Student: The target is the uncharacterized protein YqzH from Bacillus subtilis: MEKFVEKMLGQALRQYGRNVAIDPLSPYEKQSLKAALQERRNEEPDEDLHAHIEDIIYDYVTNQGLFS

The starting antibody Fv, with heavy (HC) and light (LC) chains each numbered sequentially, is: VH: QVQLVESGGGVVRPGRSLRLSCAASGFTIGNYLMNWVRQAPGKGLEWVAYITDKRGYYYYRDSVKGRFTISRDDSKNTLYLQMNSLRTEDTAVYYCARSDPTTVPSGSYYFFIAVWGLGTTVTVSS VL: DIVMTQSPLSLSVTPGEPASISCRSSQSLVKRSGYSSLDWYLQKPGHSPQLLIYLASERYSGVPDRFSGSGSGTEYTLKISRVEAEDVGVYYCMQQHRPSYTFGQGTKLEIK

Predicted structure:
């Protein structure tokens, strides 16, 4: 489960030019993104997991100053 | 007096390449999310790509992925669009555009395209 | 991609009369905190586009107060309370809910 989510996060980031195989997510990044994902799933449990991941990655890449 | 001036357009045959430039003045380009937007003759607006401030994350519309590359050169305060393997459907006026941030209640930023360049014309024809 | 549909695609308005332009999205543009990620642009003949409204209802700096935006969810409206000659051009809605960002087809406004 956790490794599957990390793969999906990496796939979504690749559309934005980040290759996590070369530039891995830091422990802080992983914690922050997983927390954001869990919050989205609690708020809308019927929404597709892929849609949640696309939304949190979009917010992350456009607002990264707020995540740091 | 914020200004964006595009250049590098022209008439080329399909399969060729062009590089568009967008010279920014009155602000530092690396501090803003920057966009390319195009408009085919007699048609509506079509978003092409952006590059974010800070780390420089980017995103492309599907029809240009693998053919176009957005980049910037902070030392020249200039945004670029490298367009390879051009097709007739890429014929358009290309606008460089700056997004400005505003805060929303969640504490994050919303970006909206506020400043537009003059446009440069790309014609791809046999 | 989120599809944006404008209505009408063309309108002719007598100067001084109101105009209304609708924009419908194929999915909600409302973000988690309740704001709508929908902007309006005007492209005057021979000019680059210019921003009118962002966040569905916020007028951009320098935009006259005769322009107003409203709506939420999948339906949005731009209103011009009294059309002036300088308002001629093509109006576009655009979603910034998620990339690829998409515009409506445009609404051409002409003076009758």
């Amino acid at each position: 489960m956790e490794k599957f989510v990390e793969k999906m996060l990496g796939q979504a980031l690749r559309q934005y030019g980040r290759n996590v195989a070369i530039d891995p997510l830091s422990p802080y990044e992983k914690q922050s993104l997983k927390a954001a994902l869990q919050e989205r799933r609690n708020e809308e449990p019927d929404e597709d997991l892929h849609a949640h991941i696309e939304d949190i990655i979009y917010d992350y890449v456009t607002n990264q100053g707020l995540f740091s | 007096q914020v200004q964006l001036v595009e250049s590098g357009g022209g008439v080329v045959r399909p399969g060729r390449s062009l590089r568009l430039s967008c010279a920014a003045s009155g602000f530092t380009i690396g501090n803003y999310l920057m966009n390319w937007v195009r408009q085919a003759p007699g048609k509506g607006l079509e978003w092409v790509a952006y590059i974010t401030d800070k780390r420089g994350y980017y995103y492309y519309r599907d029809s240009v992925k693998g053919r176009f590359t957005i980049s910037r050169d902070d030392s020249k305060n200039t945004l670029y669009l490298q367009m390879n393997s051009l097709r007739t459907e890429d014929t358009a006026v290309y606008y460089c555009a700056r997004s400005d941030p505003t805060t929303v209640p969640s504490g994050s930023y919303y970006f909206f395209i506020a400043v537009w360049g003059l446009g440069t014309t790309v014609t791809v024809s046999s | 991609d989120i599809v944006m549909t404008q209505s009408p695609l063309s309108l002719s308005v007598t100067p001084g009369e109101p105009a209304s332009i609708s924009c419908r999205s194929s999915q909600s543009l409302v973000k988690r905190s309740g704001y709508s990620s929908l902007d309006w642009y005007l492209q005057k003949p021979g000019h680059s586009p210019q921003l009118l409204i962002y966040l569905a209802s916020e007028r951009y700096s320098g935009v006259p107060d005769r322009f107003s935006g409203s709506g939420s969810g999948t339906e949005y409206t731009l209103k011009i309370s009294r059309v002036e000659a300088e308002d001629v051009g093509v109006y576009y809605c655009m979603q910034q809910h998620r990339p690829s960002y998409t515009f409506g087809q445009g609404t051409k406004l002409e003076i009758k």

All structures and outcomes here are computed predictions rather than measurements.

The first step puts asparagine in place of HC Arg55 and glutamine in place of HC Tyr59. The arginine forms a salt bridge with target Asp23, near target Arg18; the tyrosine lies against target Gln15 and Tyr16, hydrogen-bonding to the former. What happens?

Tutor: The variant ranks far lower than the start. HC Asn55 hydrogen-bonds to target Gln64, and HC Gln59 touches only target Tyr16. Losing both the salt bridge and the ring's packing probably hurts, though their shares cannot be separated.

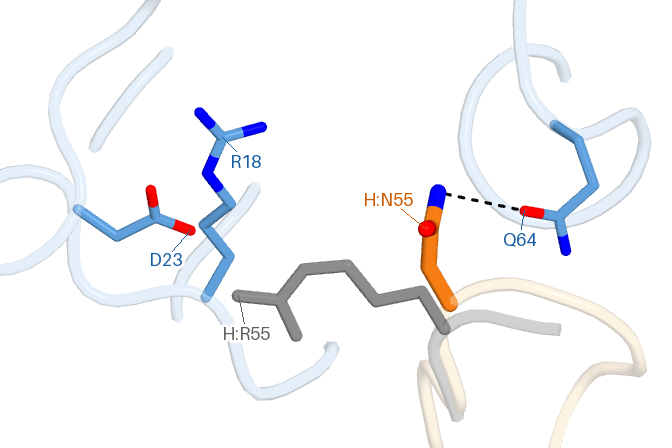
Asparagine (orange) in place of HC Arg55 (gray), with target Arg18, Asp23 and Gln64 in blue. The close-ups each come from a single predicted structure, whose polar contacts are dashed; the description keeps to bonds found in a majority of the models.

Student: What about glutamine in place of LC Arg32, which pairs with target Glu39 and Glu43 and rests against target Arg40?

Tutor: It ranks about level, so the start stays. Glutamine hydrogen-bonds to target Arg40 and Glu43. These bonds, and relief from neighboring positive charges, may offset the lost salt bridges.

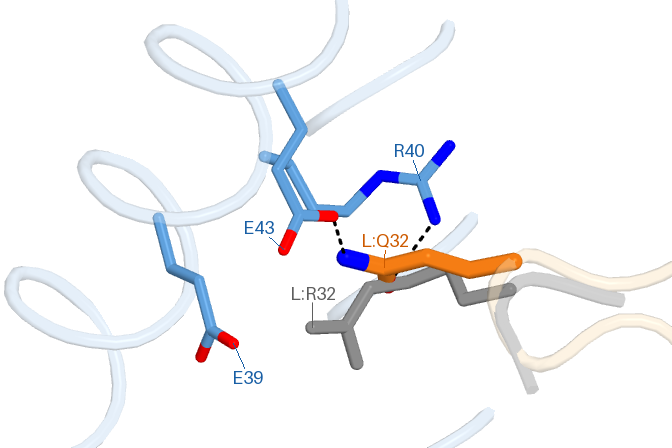
Glutamine in place of LC Arg32, with target Glu39, Arg40 and Glu43.

Student: Next come aspartate in place of HC Lys54, which touches target Gly65, and tyrosine in place of LC His97, which grazes target Tyr58.

Tutor: Together they rank lower. The aspartate has no lasting contact, the tyrosine still only grazes, and HC Arg55 loses target Asp23. Either replacement could be responsible.

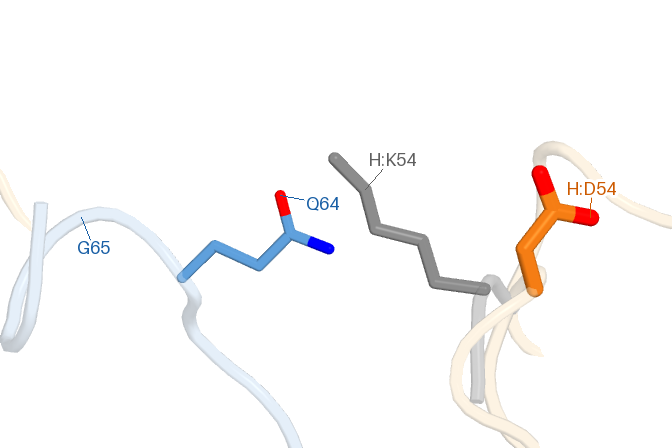
Aspartate in place of HC Lys54, with target Gln64 and Gly65.

Student: And leucine in place of HC Tyr59, beside target Gln15 and Tyr16, with tyrosine in place of LC Arg32, the partner of target Glu39 and Glu43?

Tutor: This ranks lower than the start. Leucine keeps the packing but cannot hydrogen-bond to target Gln15, while tyrosine lies against target Arg40, Glu43 and Glu44 without salt bridges. Packing alone may be a poor exchange for those polar contacts.

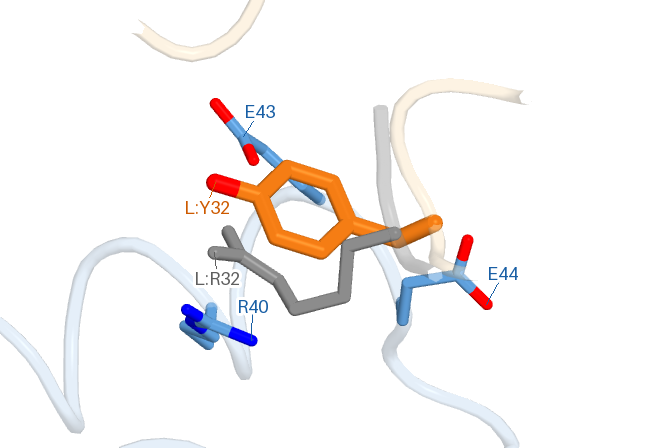
Tyrosine in place of LC Arg32, with target Arg40, Glu43 and Glu44 and the old binder laid onto the new pose.

Student: HC Tyr57 sits among target Tyr16, Arg18, Val61 and Gln64, hydrogen-bonding to the arginine, and HC Phe111 touches target Thr62. How about tryptophan in place of Tyr57 and tyrosine in place of Phe111?

Tutor: The pair ranks lower. HC Tyr111 adds hydrogen bonds to target Thr62 and Gln64, while tryptophan fills roughly the old site without the bond to target Arg18. That loss, or the extra bulk, may outweigh the additions.

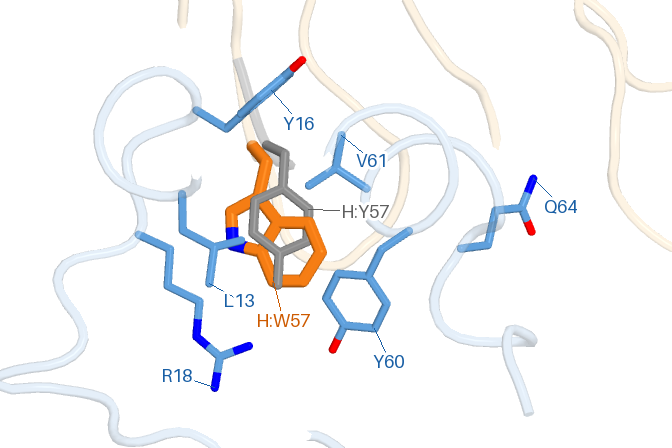
Tryptophan in place of HC Tyr57, with target Tyr16, Arg18, Tyr60 and Val61.

Student: Take arginine in place of HC Tyr109 and tryptophan in place of LC Tyr101. The HC tyrosine touches target Leu66 and bonds through its backbone to target Asn63; the LC tyrosine leans on and hydrogen-bonds to target Tyr58.

Tutor: This ranks higher and becomes the best design so far. HC Arg109 lies against target Asn63, bonding backbone to backbone, and LC Trp101 keeps a hydrogen bond to target Tyr58. LC Lys31 also gains a salt bridge with target Asp59. The loops may sit better, but neither replacement can be credited alone.

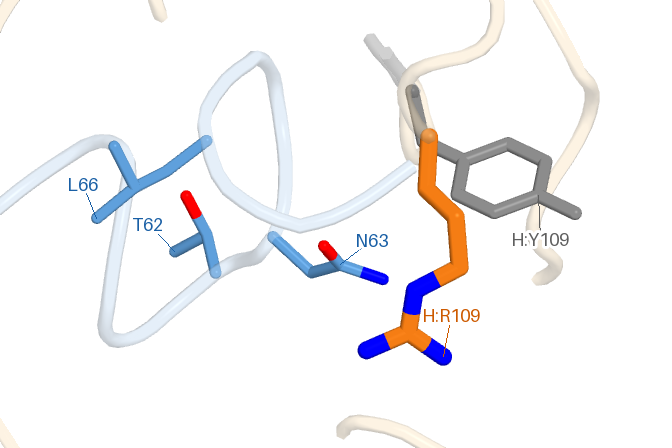
Arginine in place of HC Tyr109, with target Thr62, Asn63 and Leu66.

Student: On that design, what of leucine in place of HC Tyr59, against target Gln15 and Tyr16, and tryptophan in place of LC Pro99, against target Tyr58?

Tutor: The ranking hardly moves, and neither is kept. Leucine preserves the packing, and tryptophan spreads across target Glu54, Asp55 and Tyr58. Covering a partly acidic surface with a large ring may offer little.

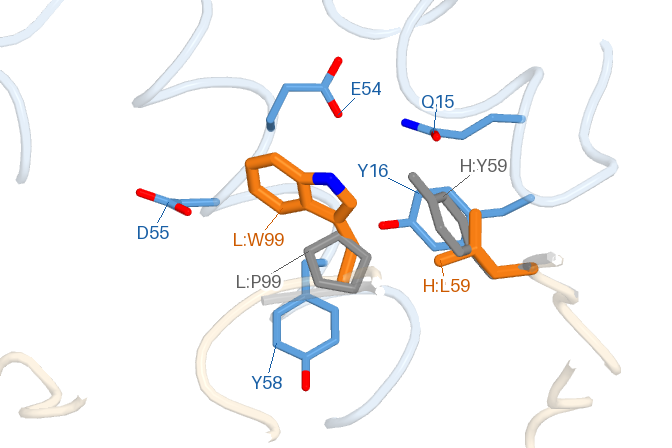
Tryptophan in place of LC Pro99 and leucine in place of HC Tyr59, with target Gln15, Tyr16, Glu54, Asp55 and Tyr58.

Student: Neither HC Phe112 nor LC Tyr60 holds a contact with the target. What follows from tyrosine in place of the first and alanine in place of the second?

Tutor: The rank is essentially unchanged, so both are left behind. The new residues also stay off the target, which probably explains it.

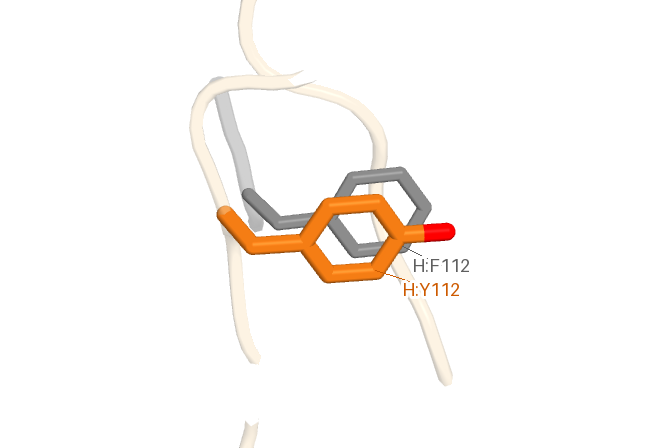
Tyrosine in place of HC Phe112, with no target residue close enough to draw.

Student: What about lysine in place of LC Arg98, which forms a salt bridge with target Asp55?

Tutor: Lysine ranks higher and is carried forward. In this model it loses the bridge and only brushes target Tyr58, while neighboring LC Pro99 regains contact with target Tyr16. The smaller side chain may let the loop settle, but its own contacts do not explain the gain.

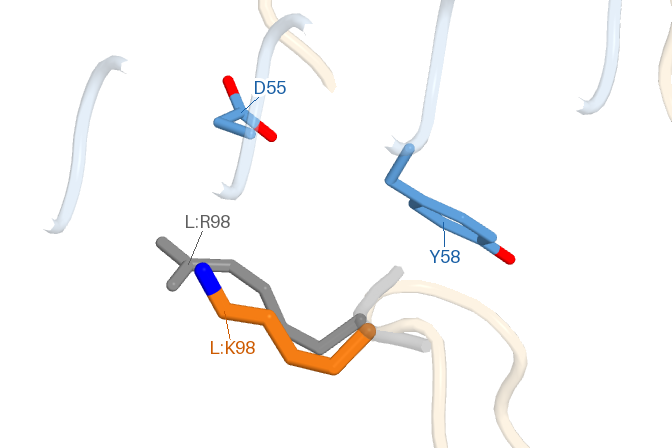
Lysine in place of LC Arg98, with target Asp55 and Tyr58.

Student: Now phenylalanine in place of HC Tyr110, which has no stable target contact, and tyrosine in place of LC His97, at the edge of target Tyr58?

Tutor: They rank lower than the best design so far. Neither ring gains a contact, while HC Arg109 loses a bond to the backbone of target Thr62 and LC Pro99 leaves target Tyr16. The cost seems indirect.

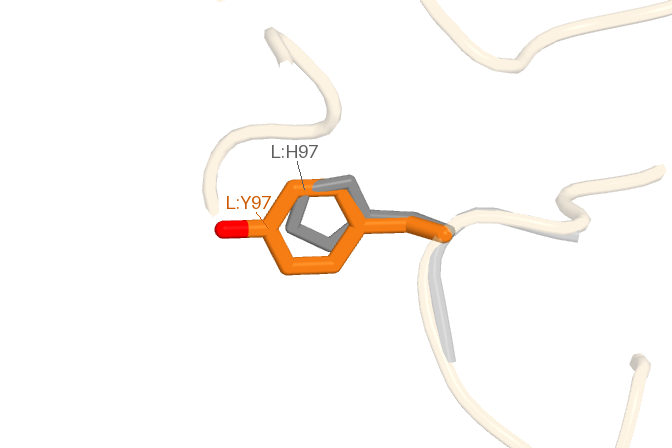
Tyrosine in place of LC His97, with no target residue near enough to show.

Student: Suppose glutamine goes in place of HC Asp53, which lacks a steady partner, and phenylalanine in place of HC Tyr57, which hydrogen-bonds to target Arg18.

Tutor: The result ranks lower. Glutamine merely skims target Thr62 and Asn63. Phenylalanine still fits against target Tyr16, Arg18 and Val61 but loses the hydrogen bond. This suggests the hydroxyl matters, although the step does not isolate it.

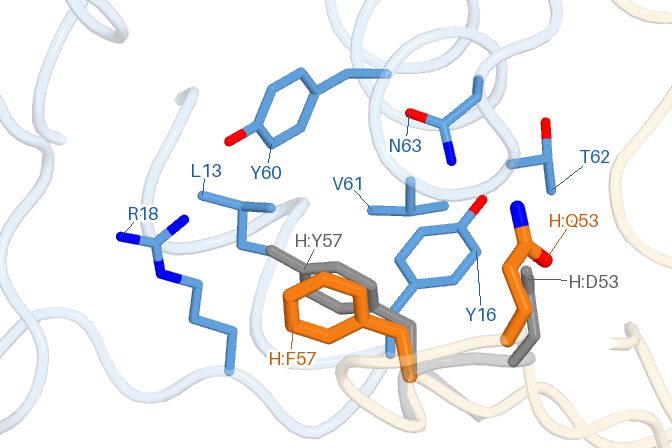
Phenylalanine in place of HC Tyr57 and glutamine in place of HC Asp53, with target Tyr16, Arg18, Val61, Thr62 and Asn63.

Student: How does tyrosine in place of LC His97 fare alone, given the histidine's faint contact with target Tyr58?

Tutor: It ranks lower, so here this replacement carries a cost of its own. Its contact stays faint, and LC Pro99 again leaves target Tyr16. The larger ring may disturb the loop.

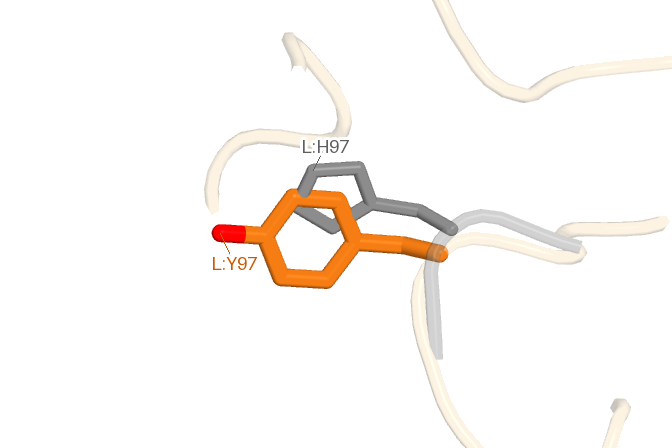
Tyrosine in place of LC His97, with no target residue in drawing range.

Student: And methionine in place of both HC Asp53, which has no regular target contact, and LC Lys98, which brushes target Tyr58?

Tutor: That ranks about the same and is not adopted. HC Met53 skims target Thr62 and Asn63, and LC Met98 brushes target Tyr58. Neither charge appears essential in this setting.

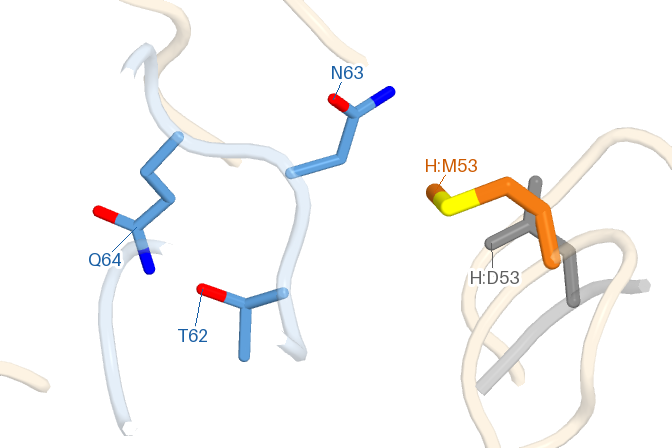
Methionine in place of HC Asp53, with target Thr62, Asn63 and Gln64.

Student: Another step puts aspartate in place of both HC Lys54, now without a steady contact, and LC Gln96, whose backbone bonds to target Tyr58.

Tutor: This one ranks far lower. The backbone bond survives, but HC Arg55 trades target Asp23 for the backbone of target Tyr60 and Val61. Added negative charge may be unwelcome near the target's acidic residues, consistent with the earlier step containing HC Asp54.

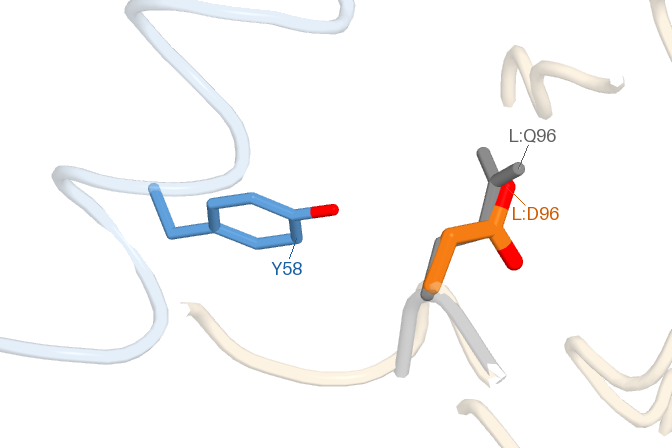
Aspartate in place of LC Gln96, with target Tyr58.

Student: What of phenylalanine in place of HC Tyr110, still without a stable partner, and threonine in place of HC Phe111, which rests on target Thr62?

Tutor: Ranking slightly higher, this becomes the best design so far. HC Thr111 sits against target Gln64, which HC Phe110 just reaches, and HC Leu33 and Tyr50 now meet target Thr62. HC Arg55 exchanges its salt bridge for a bond to the target backbone. A smaller residue at HC 111 may let its neighbors approach, though the two replacements share the credit.

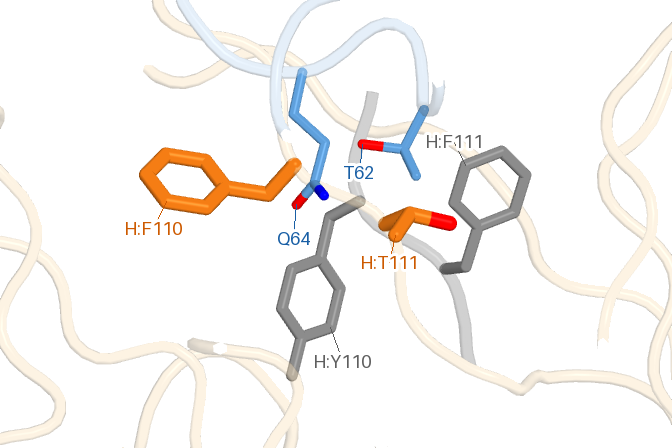
Threonine in place of HC Phe111 and phenylalanine in place of HC Tyr110, with target Thr62 and Gln64.

Student: Then isoleucine in place of HC Thr111, against target Gln64, with tyrosine in place of LC His97, grazing target Tyr58?

Tutor: The ranking holds about steady, and neither is taken up. Isoleucine touches target Thr62 and Gln64, bonding through its backbone to the latter, while the tyrosine gains nothing. Isoleucine might offset the tyrosine's cost, or that cost may be smaller in this design.

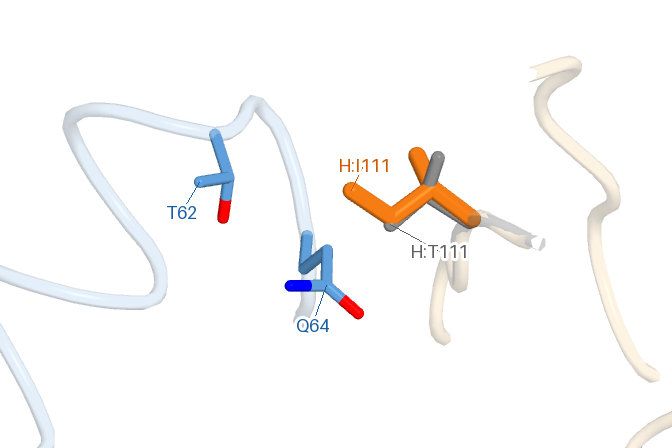
Isoleucine in place of HC Thr111, with target Thr62 and Gln64.

Student: HC Tyr57 now contacts target Leu13, Tyr16, Arg18 and Val61, and HC Tyr59 covers target Gln15 and Tyr16. What about isoleucine in place of Tyr57 and valine in place of Tyr59?

Tutor: The design ranks far lower, and the binder shifts on the target. Isoleucine touches target Tyr16, Tyr60 and Val61 without the bond to Arg18, and valine reaches only target Tyr16. Short, branched side chains probably cannot span the surface those rings cover.

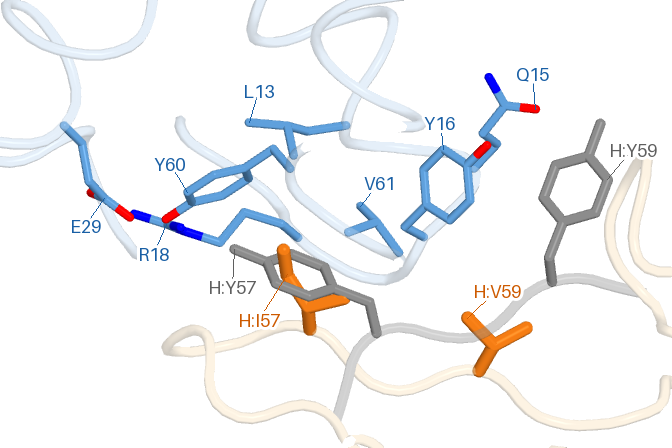
Isoleucine in place of HC Tyr57 and valine in place of HC Tyr59, with target Leu13, Gln15, Tyr16, Arg18, Tyr60 and Val61.

Student: Which design is best overall?

Tutor: The one carrying HC Arg109, Phe110 and Thr111 with LC Lys98 and Trp101, which ranks far higher than the start and has a confidently predicted interface: VH: QVQLVESGGGVVRPGRSLRLSCAASGFTIGNYLMNWVRQAPGKGLEWVAYITDKRGYYYYRDSVKGRFTISRDDSKNTLYLQMNSLRTEDTAVYYCARSDPTTVPSGSRFTFIAVWGLGTTVTVSS VL: DIVMTQSPLSLSVTPGEPASISCRSSQSLVKRSGYSSLDWYLQKPGHSPQLLIYLASERYSGVPDRFSGSGSGTEYTLKISRVEAEDVGVYYCMQQHKPSWTFGQGTKLEIK

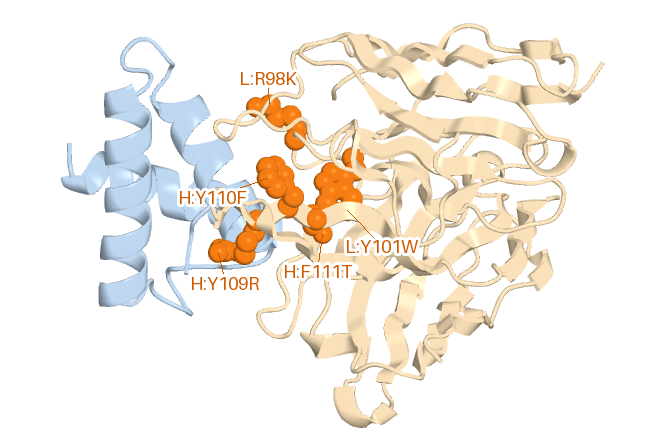
The final complex, with the target pale blue, the binder pale orange and side chains that differ from the start as orange spheres.

Student: What does this target want from a binder?

Tutor: The predictions favor aromatic rings in the second HC binding loop, around target Tyr16. HC Tyr57 combines packing with a hydrogen bond to target Arg18, and the unvaried HC Tyr58 bonds backbone to backbone with target Tyr16. HC 59 seems to need enough reach to cover target Gln15 too, as tyrosine and leucine do.

Along the target's tail, from Thr62 to Phe67, the favored design has arginine at HC 109, hydrogen-bonding to the target backbone, and a compact threonine at HC 111, though each arrives with another replacement.

On the LC side, Gln96, Pro99 and Trp101 gather around target Tyr58. Positive side chains face the acidic residues: LC Lys31 meets target Asp59, LC Arg32 meets target Glu39 and Glu43, and LC Lys98 reaches target Asp55 in the final model. Not every charge looks necessary, since variants with LC Gln32 or Met98 rank level.

The predictions argue against tyrosine at LC 97 and, on the evidence of paired replacements, against giving up HC Tyr57, putting glutamine or valine at HC 59, or adding aspartate at HC 54 and LC 96.